Fitting a minibinder to a bacterial porin

How does a small protein grip a surface that is both oily and charged? That is the problem posed by this site on a porin from Gammaproteobacteria. Aromatic and aliphatic side chains lie among many carboxylates and a few basic groups, and a binder that covers them must repay each charge for the water it displaces.

Here is the target: MHNVVIAVLFSVASSGVALAQENVDSAPAFAWGGALTLESVTNLDGGVKEGTRELANLDITLAIDTEAANWWGGGEWFIYVLGDTGKDPAEYTGDVQGVSNIATDESLKVYEFWYQHYFADDSIKVLFGLHDYNSTFYSLEYAGLYSHPSFGIGPDTSQVGPSIFSTTATALHITYQGENQYLLAAIYDGVPGDPDNPRGTHIQFNDGDGLFSAVEWGWANESQDKIAIGAWQHTAKVENPVDGEMNNDNTGVYIIAEKNINDVAGVFLQLGRADDLYNQLEYYVGTGITFNGFWIEDDNFGLAVAHARNGDPYLATHSDIDRAETAWELSYFAPVVDHLSAQASLYYIQNPSMDKTLDDAIALGARVYIEF

And here is the starting binder, 63 residues long: MLELEGFNIMRARRLRRDDGSPYLFVTAYRRDPGGRPRFYYFYFDLDDNGDILDPERYRRFRF

The predicted pose of the binder on its target:
Amino acid sequence: MHNVVIAVLFSVASSGVALAQENVDSAPAFAWGGALTLESVTNLDGGVKEGTRELANLDITLAIDTEAANWWGGGEWFIYVLGDTGKDPAEYTGDVQGVSNIATDESLKVYEFWYQHYFADDSIKVLFGLHDYNSTFYSLEYAGLYSHPSFGIGPDTSQVGPSIFSTTATALHITYQGENQYLLAAIYDGVPGDPDNPRGTHIQFNDGDGLFSAVEWGWANESQDKIAIGAWQHTAKVENPVDGEMNNDNTGVYIIAEKNINDVAGVFLQLGRADDLYNQLEYYVGTGITFNGFWIEDDNFGLAVAHARNGDPYLATHSDIDRAETAWELSYFAPVVDHLSAQASLYYIQNPSMDKTLDDAIALGARVYIEF
Amino acid sequence: MLELEGFNIMRARRLRRDDGSPYLFVTAYRRDPGGRPRFYYFYFDLDDNGDILDPERYRRFRF
Repeated sequence: MHNVVIAVLFSVASSGVALAQENVDSAPAFAWGGALTLESVTNLDGGVKEGTRELANLDITLAIDTEAANWWGGGEWFIYVLGDTGKDPAEYTGDVQGVSNIATDESLKVYEFWYQHYFADDSIKVLFGLHDYNSTFYSLEYAGLYSHPSFGIGPDTSQVGPSIFSTTATALHITYQGENQYLLAAIYDGVPGDPDNPRGTHIQFNDGDGLFSAVEWGWANESQDKIAIGAWQHTAKVENPVDGEMNNDNTGVYIIAEKNINDVAGVFLQLGRADDLYNQLEYYVGTGITFNGFWIEDDNFGLAVAHARNGDPYLATHSDIDRAETAWELSYFAPVVDHLSAQASLYYIQNPSMDKTLDDAIALGARVYIEF
Repeated sequence: MLELEGFNIMRARRLRRDDGSPYLFVTAYRRDPGGRPRFYYFYFDLDDNGDILDPERYRRFRF
């Protein structure tokens, strides 16, 4: 079900005077957005320790259409301020994939700041600046309900620390958008921010940072069906978790797909592989079913599973570690009143961190979203 | 004024396809229920007067 109600308002200016002159073109020059997310996650059983973590995330965004602002044609700016606080509930659940996609070190920073220019009747876009790789790559709409981080981006890719939540890198990013096909290509500084100074905004280019380079080719239609294949290379000089040697040529590939099944349901699939000589996790599989408008208009309900697997070389150098960690999320999101929504999630985590000394974990999460 | 319920509109532009048919290209963003703002692209067919032909018939694309 496409639940977007499109209201094309041909405003008849109320009489008067200056009010008629406040009718603008089809889009505003400046578009502000903001949200506050409050979360509580309780590990109820298993893992490392029972307990509760409380978290908050602040998003403030500004988009600028340069043509509507009477500056120049074909451009747009995007500025995104990100604030985070609280402690990671994975410290209690003991898992490697995480349970909260807003868990990070406390900070207030400029998270995104980029300029994009449109060419060829808006079919080609060139972007430069601080850009979230996961805002365009490795993205599935039917996976957007879930708070578990793997459904945003598989750990096959996120394990190498690309330009994603909560610290971005400077990028050059190109989009081609055809009728049903698209191509993404981008390069990012290989080490986002300043690892020695995780708070605040840091833009620097150091020896050994290398690049994170990525391509994605996808096919999508109007029914919210999508299939895409992507690949990346990471040339940052970083310590290899398998054998402790310094890497500078890491790679991975992924396939993502989603399909509308009927008016209220869709499914998604994530498949990822990373080079097992240079990474802990060789394979990832994520999948789920998501319902829109299940009980009330604009709610979301779903069940998803994230399965991450160690490679043989990692297991050979790490005794007493299991093959895979599997996390399940059952989640329900609903609007409560204008500008206020709530979400509850139930997590079941098998083999947290693949650590044989930990029992499976059961956790419960709750969120309140305030949009302004 | 153009309004998409639940979206922040970033940009809208009237364009023509290769066959000359006019359309409105809209860039917008909306937060996922569990996450970050995501960018959406909408394509609406226009009539000969430049008005949206059918507001319930559009292409929607999201990365």

Every structure and binding effect that follows is computed, not measured.

The binder presents four strands. Its Y29 and F39 rest against the target's F78, while its arginines pair with the target's D59, D122 and E141. Each variant makes one substitution in the best binder so far, which we call the template.

If the binder undergoes E5->D, its complex with the target is predicted to form about as readily. This loop glutamate has no lasting partner, and the shorter aspartate only grazes the target's A7, V8 and L9. There seems little to gain or lose, and the template stays.

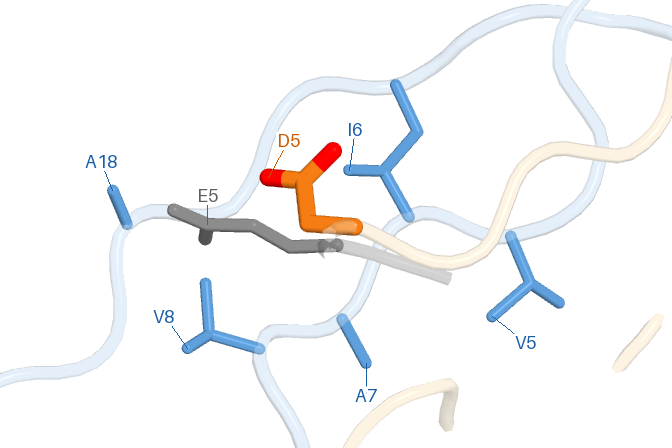
E5->D, with the old side chain in gray, the new one in orange, and target residues including I6, A7 and V8 in blue. In every panel, a dashed line is a polar contact in that particular model; the description keeps to bonds found in a majority of the models.

Following P33->E, the binder is predicted to bind far more weakly. The proline, in the loop between the second and third strands, lies against the target's L145 and F333, and its backbone hydrogen-bonds to the target's Y369. Glutamate keeps these contacts and even adds others, although the binder's R31 loses its salt bridge to target D59. Plausibly the loop misses the stiffness of the ring, and a charge sits poorly beside oily neighbors. We keep proline.

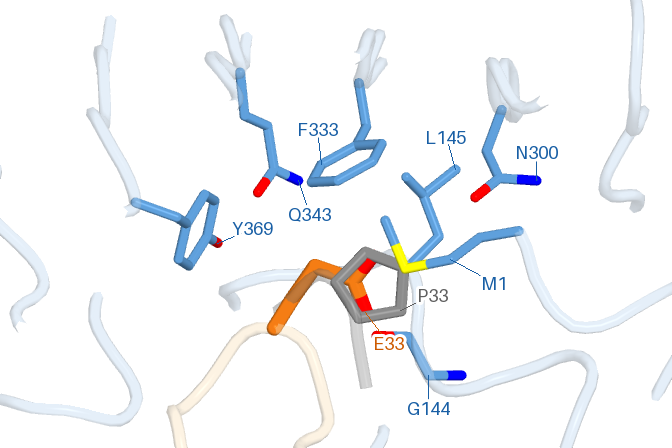
P33->E with target residues including L145, F333 and Y369.

Now, the Y41->D variant versus the template: the variant is predicted to bind tighter. On the third strand, tyrosine offers a hydrogen bond to the target's K125, and aspartate turns that into a salt bridge. Nearby contacts also adjust, with the binder's Y40 giving up a hydrogen bond to target E141, but pairing the lysine with a full negative charge is the likely benefit. This variant becomes the template.

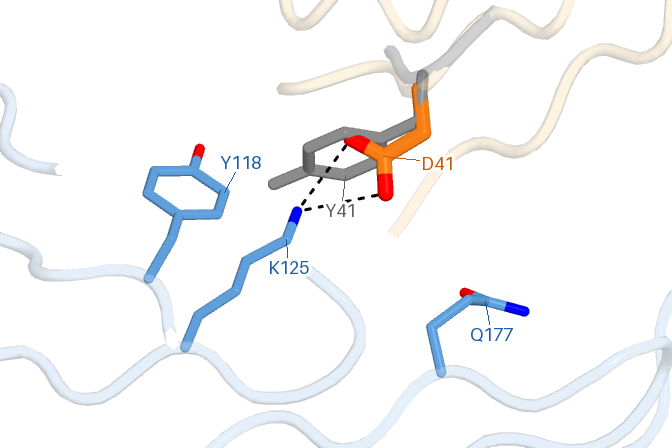
Y41->D with the target's Y118, K125 and Q177.

If we make A12->S, the complex is expected to form about as readily. This first-strand alanine brushes the target's A27 and D65, and serine brushes its V24 and D65. The added hydroxyl finds no steady hydrogen bond to the target, and alanine stays.

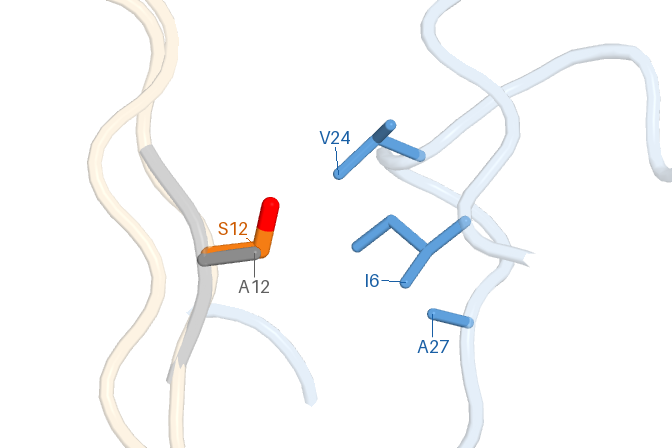
A12->S with the target's I6, V24 and A27.

After F63->N, predicted binding is about as strong as before. The binder's last residue gives up its packing against the target's T136, T175 and Y182, but keeps its backbone hydrogen bond to target S139. A new salt bridge from binder R14 to target D25 may compensate, or a ring at the chain's end may simply contribute little. The template is unchanged.

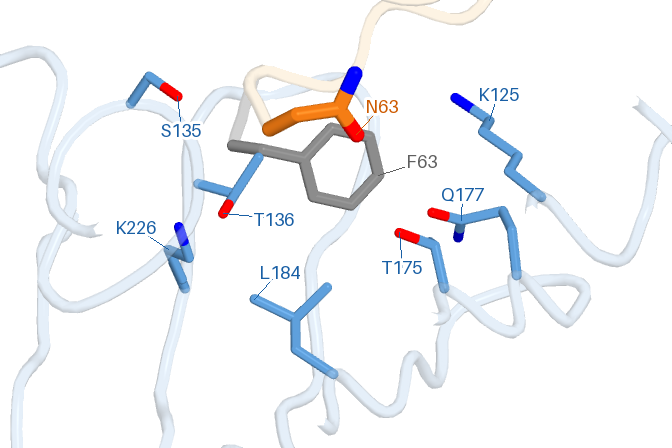
F63->N with target residues including T136, T175 and L184.

Set R38->Y against the template, and the two are modelled to bind about equally. On the third strand, arginine's hydrogen bond to the backbone of target N134 gives way to a ring resting on target S135. The binder's Y40 regains its hydrogen bond to target E141, while the binder's R36 loses polar contacts. It looks like an even trade, and arginine remains.

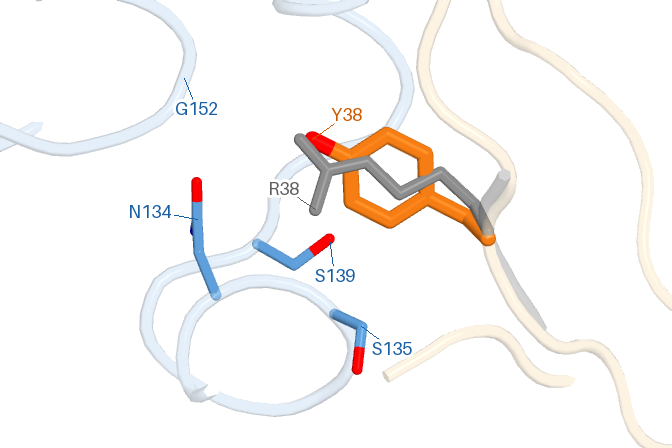
R38->Y with target residues including N134, S135 and S139.

If the binder takes R11->Q, its complex is predicted to form far less readily. This first-strand arginine lies along the target's D65 and Y118 and forms a salt bridge with its D122. Glutamine, shorter and neutral, still touches D65 and hydrogen-bonds to the backbone of target G75, but lets go of Y118 and D122, and the binder shifts on the target. Arginine's reach and charge together probably anchor this strand, and we retain it.

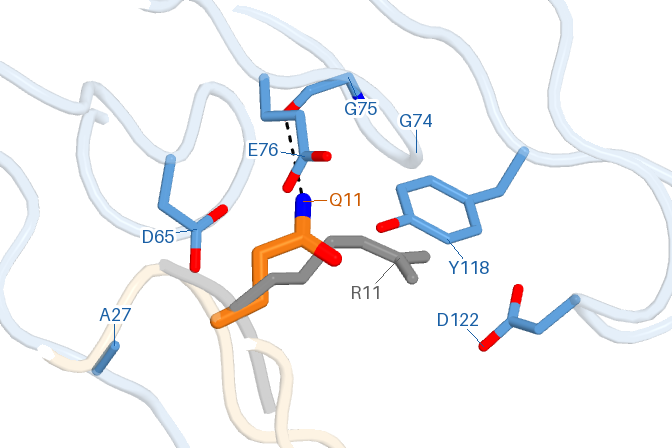
R11->Q with target residues including D65, G75, Y118 and D122.

Following L15->F, the binder is expected to hold about as strongly. Farther along the first strand, leucine touches the target's D122, and the larger ring extends to its D121 too. Carboxylates offer an oily ring little, which may be why the extra coverage brings no gain. Leucine stays.

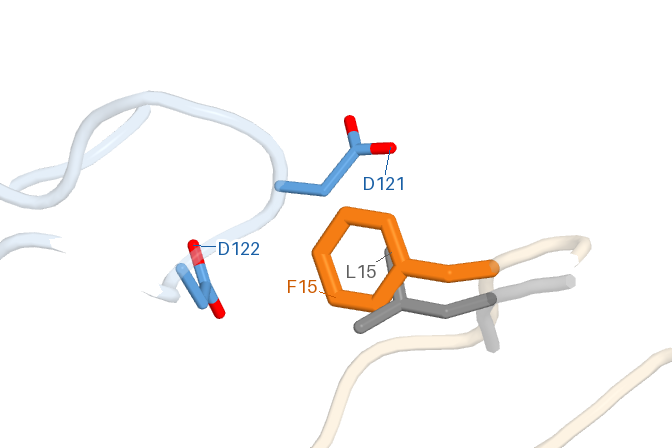
L15->F with the target's D121 and D122.

So, the L2->V variant versus the template: predicted binding is about the same. In the binder's opening loop, leucine meets the target's L19, whereas valine meets its V12 and D25. Such an easy change of partners suggests a loosely held region, and the substitution is not carried forward.

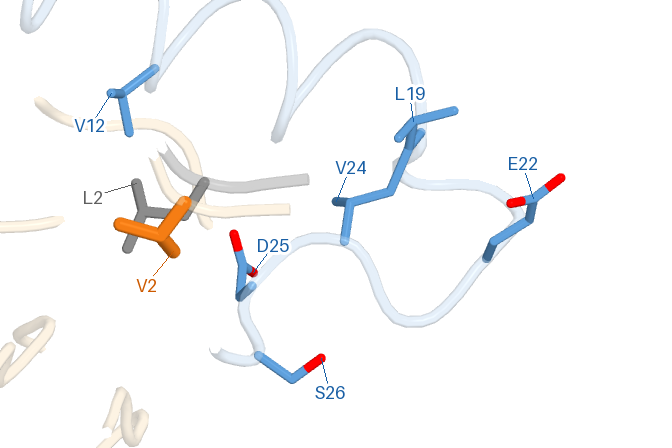
L2->V with target residues including V12, L19 and D25.

If we introduce Y40->E, the complex is expected to form much less readily. In the template, this third-strand tyrosine only skims the target's E141. Glutamate puts a second negative charge beside it, the binder moves, and the backbone hydrogen bond between binder G34 and target G144 disappears. Repulsion is the natural reading: even a lightly engaged position can be costly when given its neighbor's charge. We keep tyrosine.

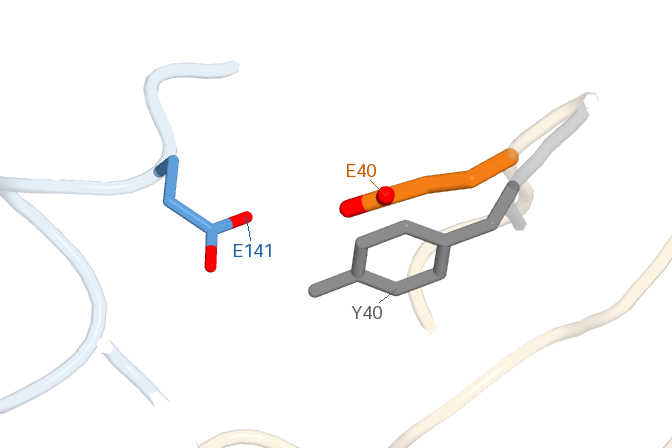
Y40->E with the target's E141.

After R30->Y, computed binding is about as strong as before. The second strand loses a salt bridge to the target's E141, and tyrosine makes only glancing contact with that residue and the target's L140 and G144. The binder shifts here too, so movement alone need not mean a penalty. That bridge appears dispensable, though the template stays as it is.

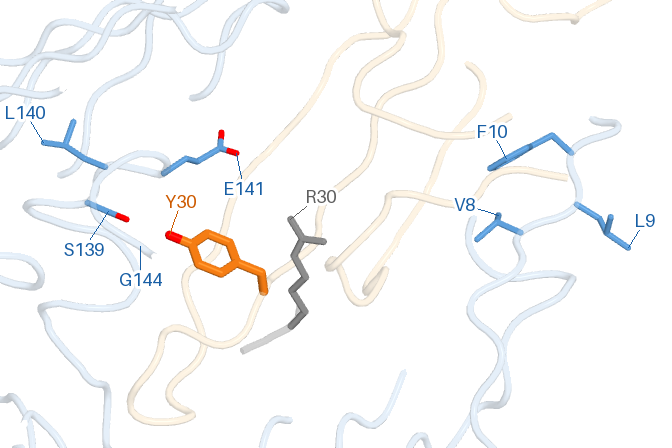
R30->Y with target residues including L140, E141 and G144.

Compare T27->I with the template, and the variant is predicted to bind far more weakly. Both side chains reach from the second strand to the target's Y118, so that contact does not explain the loss. The binder does reposition, with its F25 leaving target Y118 and its L15 leaving target D122. Perhaps the spot cannot take the extra bulk, or needs the hydroxyl. Threonine is retained.

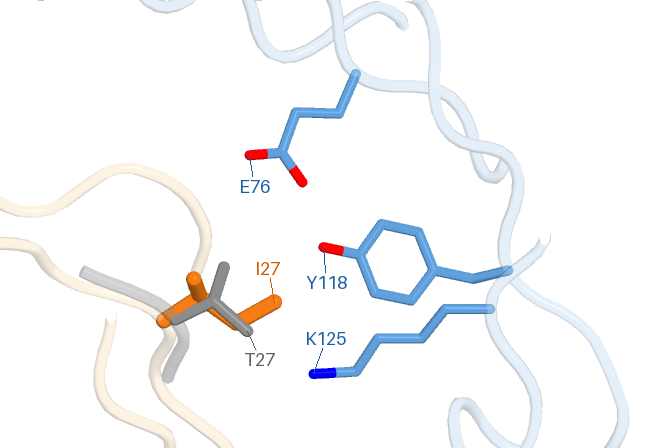
T27->I with the target's E76, Y118 and K125.

If the binder undergoes Y43->W, the complex is predicted to form more readily. This third-strand tyrosine hardly reaches the target's Q177, whereas tryptophan settles against it. The broader ring probably gives the glutamine a better surface to lie on. Elsewhere, binder R38 gains a hydrogen bond to target S139, and binder R30 loses its salt bridge to target E141. This variant, carrying both D41 and W43, becomes the template.

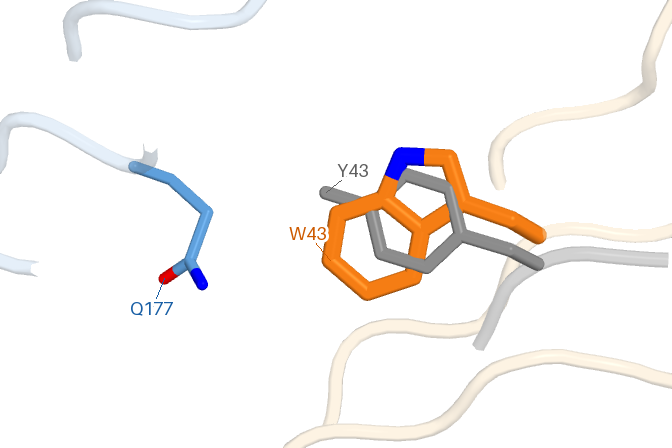
Y43->W with the target's Q177.

Following P33->L, the binder is modelled to bind more weakly. Leucine preserves the loop's contacts with the target's L145 and F333, and adds packing on its Y369 and a backbone hydrogen bond to its R367. Since leucine and glutamate both add contacts and both lose ground, charge cannot be the whole story. Proline's restraint of the backbone is the likelier common factor, and proline stays.

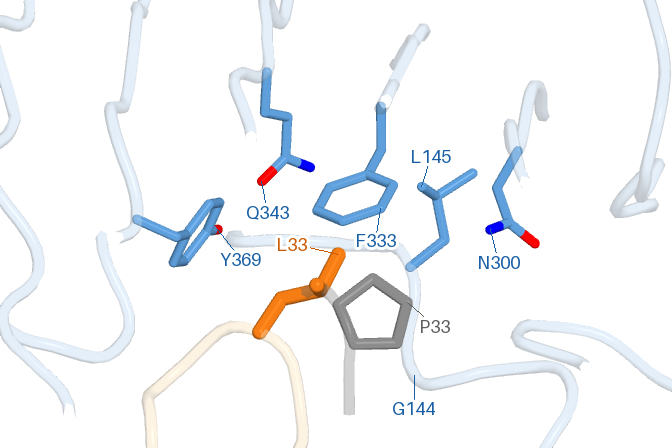
P33->L with target residues including L145, F333 and Y369.

Now, the R14->S variant versus the template: they are predicted to bind about the same. The first strand loses a salt bridge to the target's D25, and serine merely grazes its V24. That bridge is absent from some earlier models even with arginine present, so it may be a weak one. We leave the template alone.

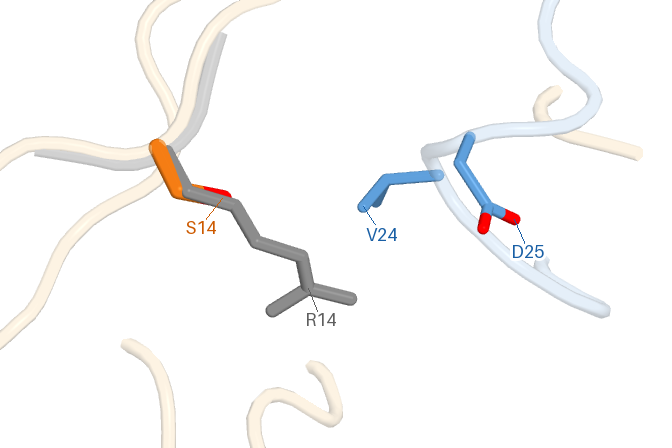
R14->S with the target's V24 and D25.

The best design overall therefore carries Y41->D and Y43->W. It is predicted to bind better than the starting binder, and its interface is modelled with confidence.

Its sequence is: MLELEGFNIMRARRLRRDDGSPYLFVTAYRRDPGGRPRFYDFWFDLDDNGDILDPERYRRFRF

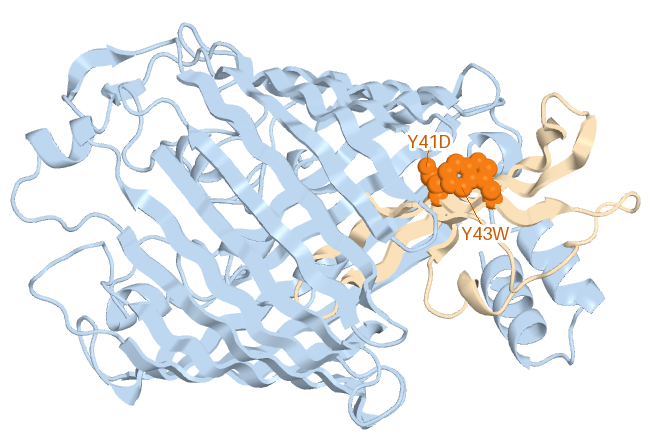
The whole final complex, with the target in pale blue, the binder in pale orange, and the side chains from Y41->D and Y43->W as orange spheres.

What, then, does this target want? On the binder's third strand, the predictions favor a carboxylate at position 41 facing target K125, and a broad aromatic ring at 43 against target Q177. They favor keeping arginine at binder position 11 to reach the target's Y118 and D122, small polar threonine at 27, and proline at 33 beside the target's L145 and F333. The binder's Y29 and F39 still cover target F78, though no variant tests them.

Binder positions 2, 5, 12, 14, 15, 30, 38 and 63 each tolerate the one substitution tried, so a contact gained or lost is a poor guide by itself. What the predictions disfavor in the binder is an acid at 40 next to target E141, a shorter neutral side chain at 11, a bulkier oily one at 27, and the loss of the ring at 33.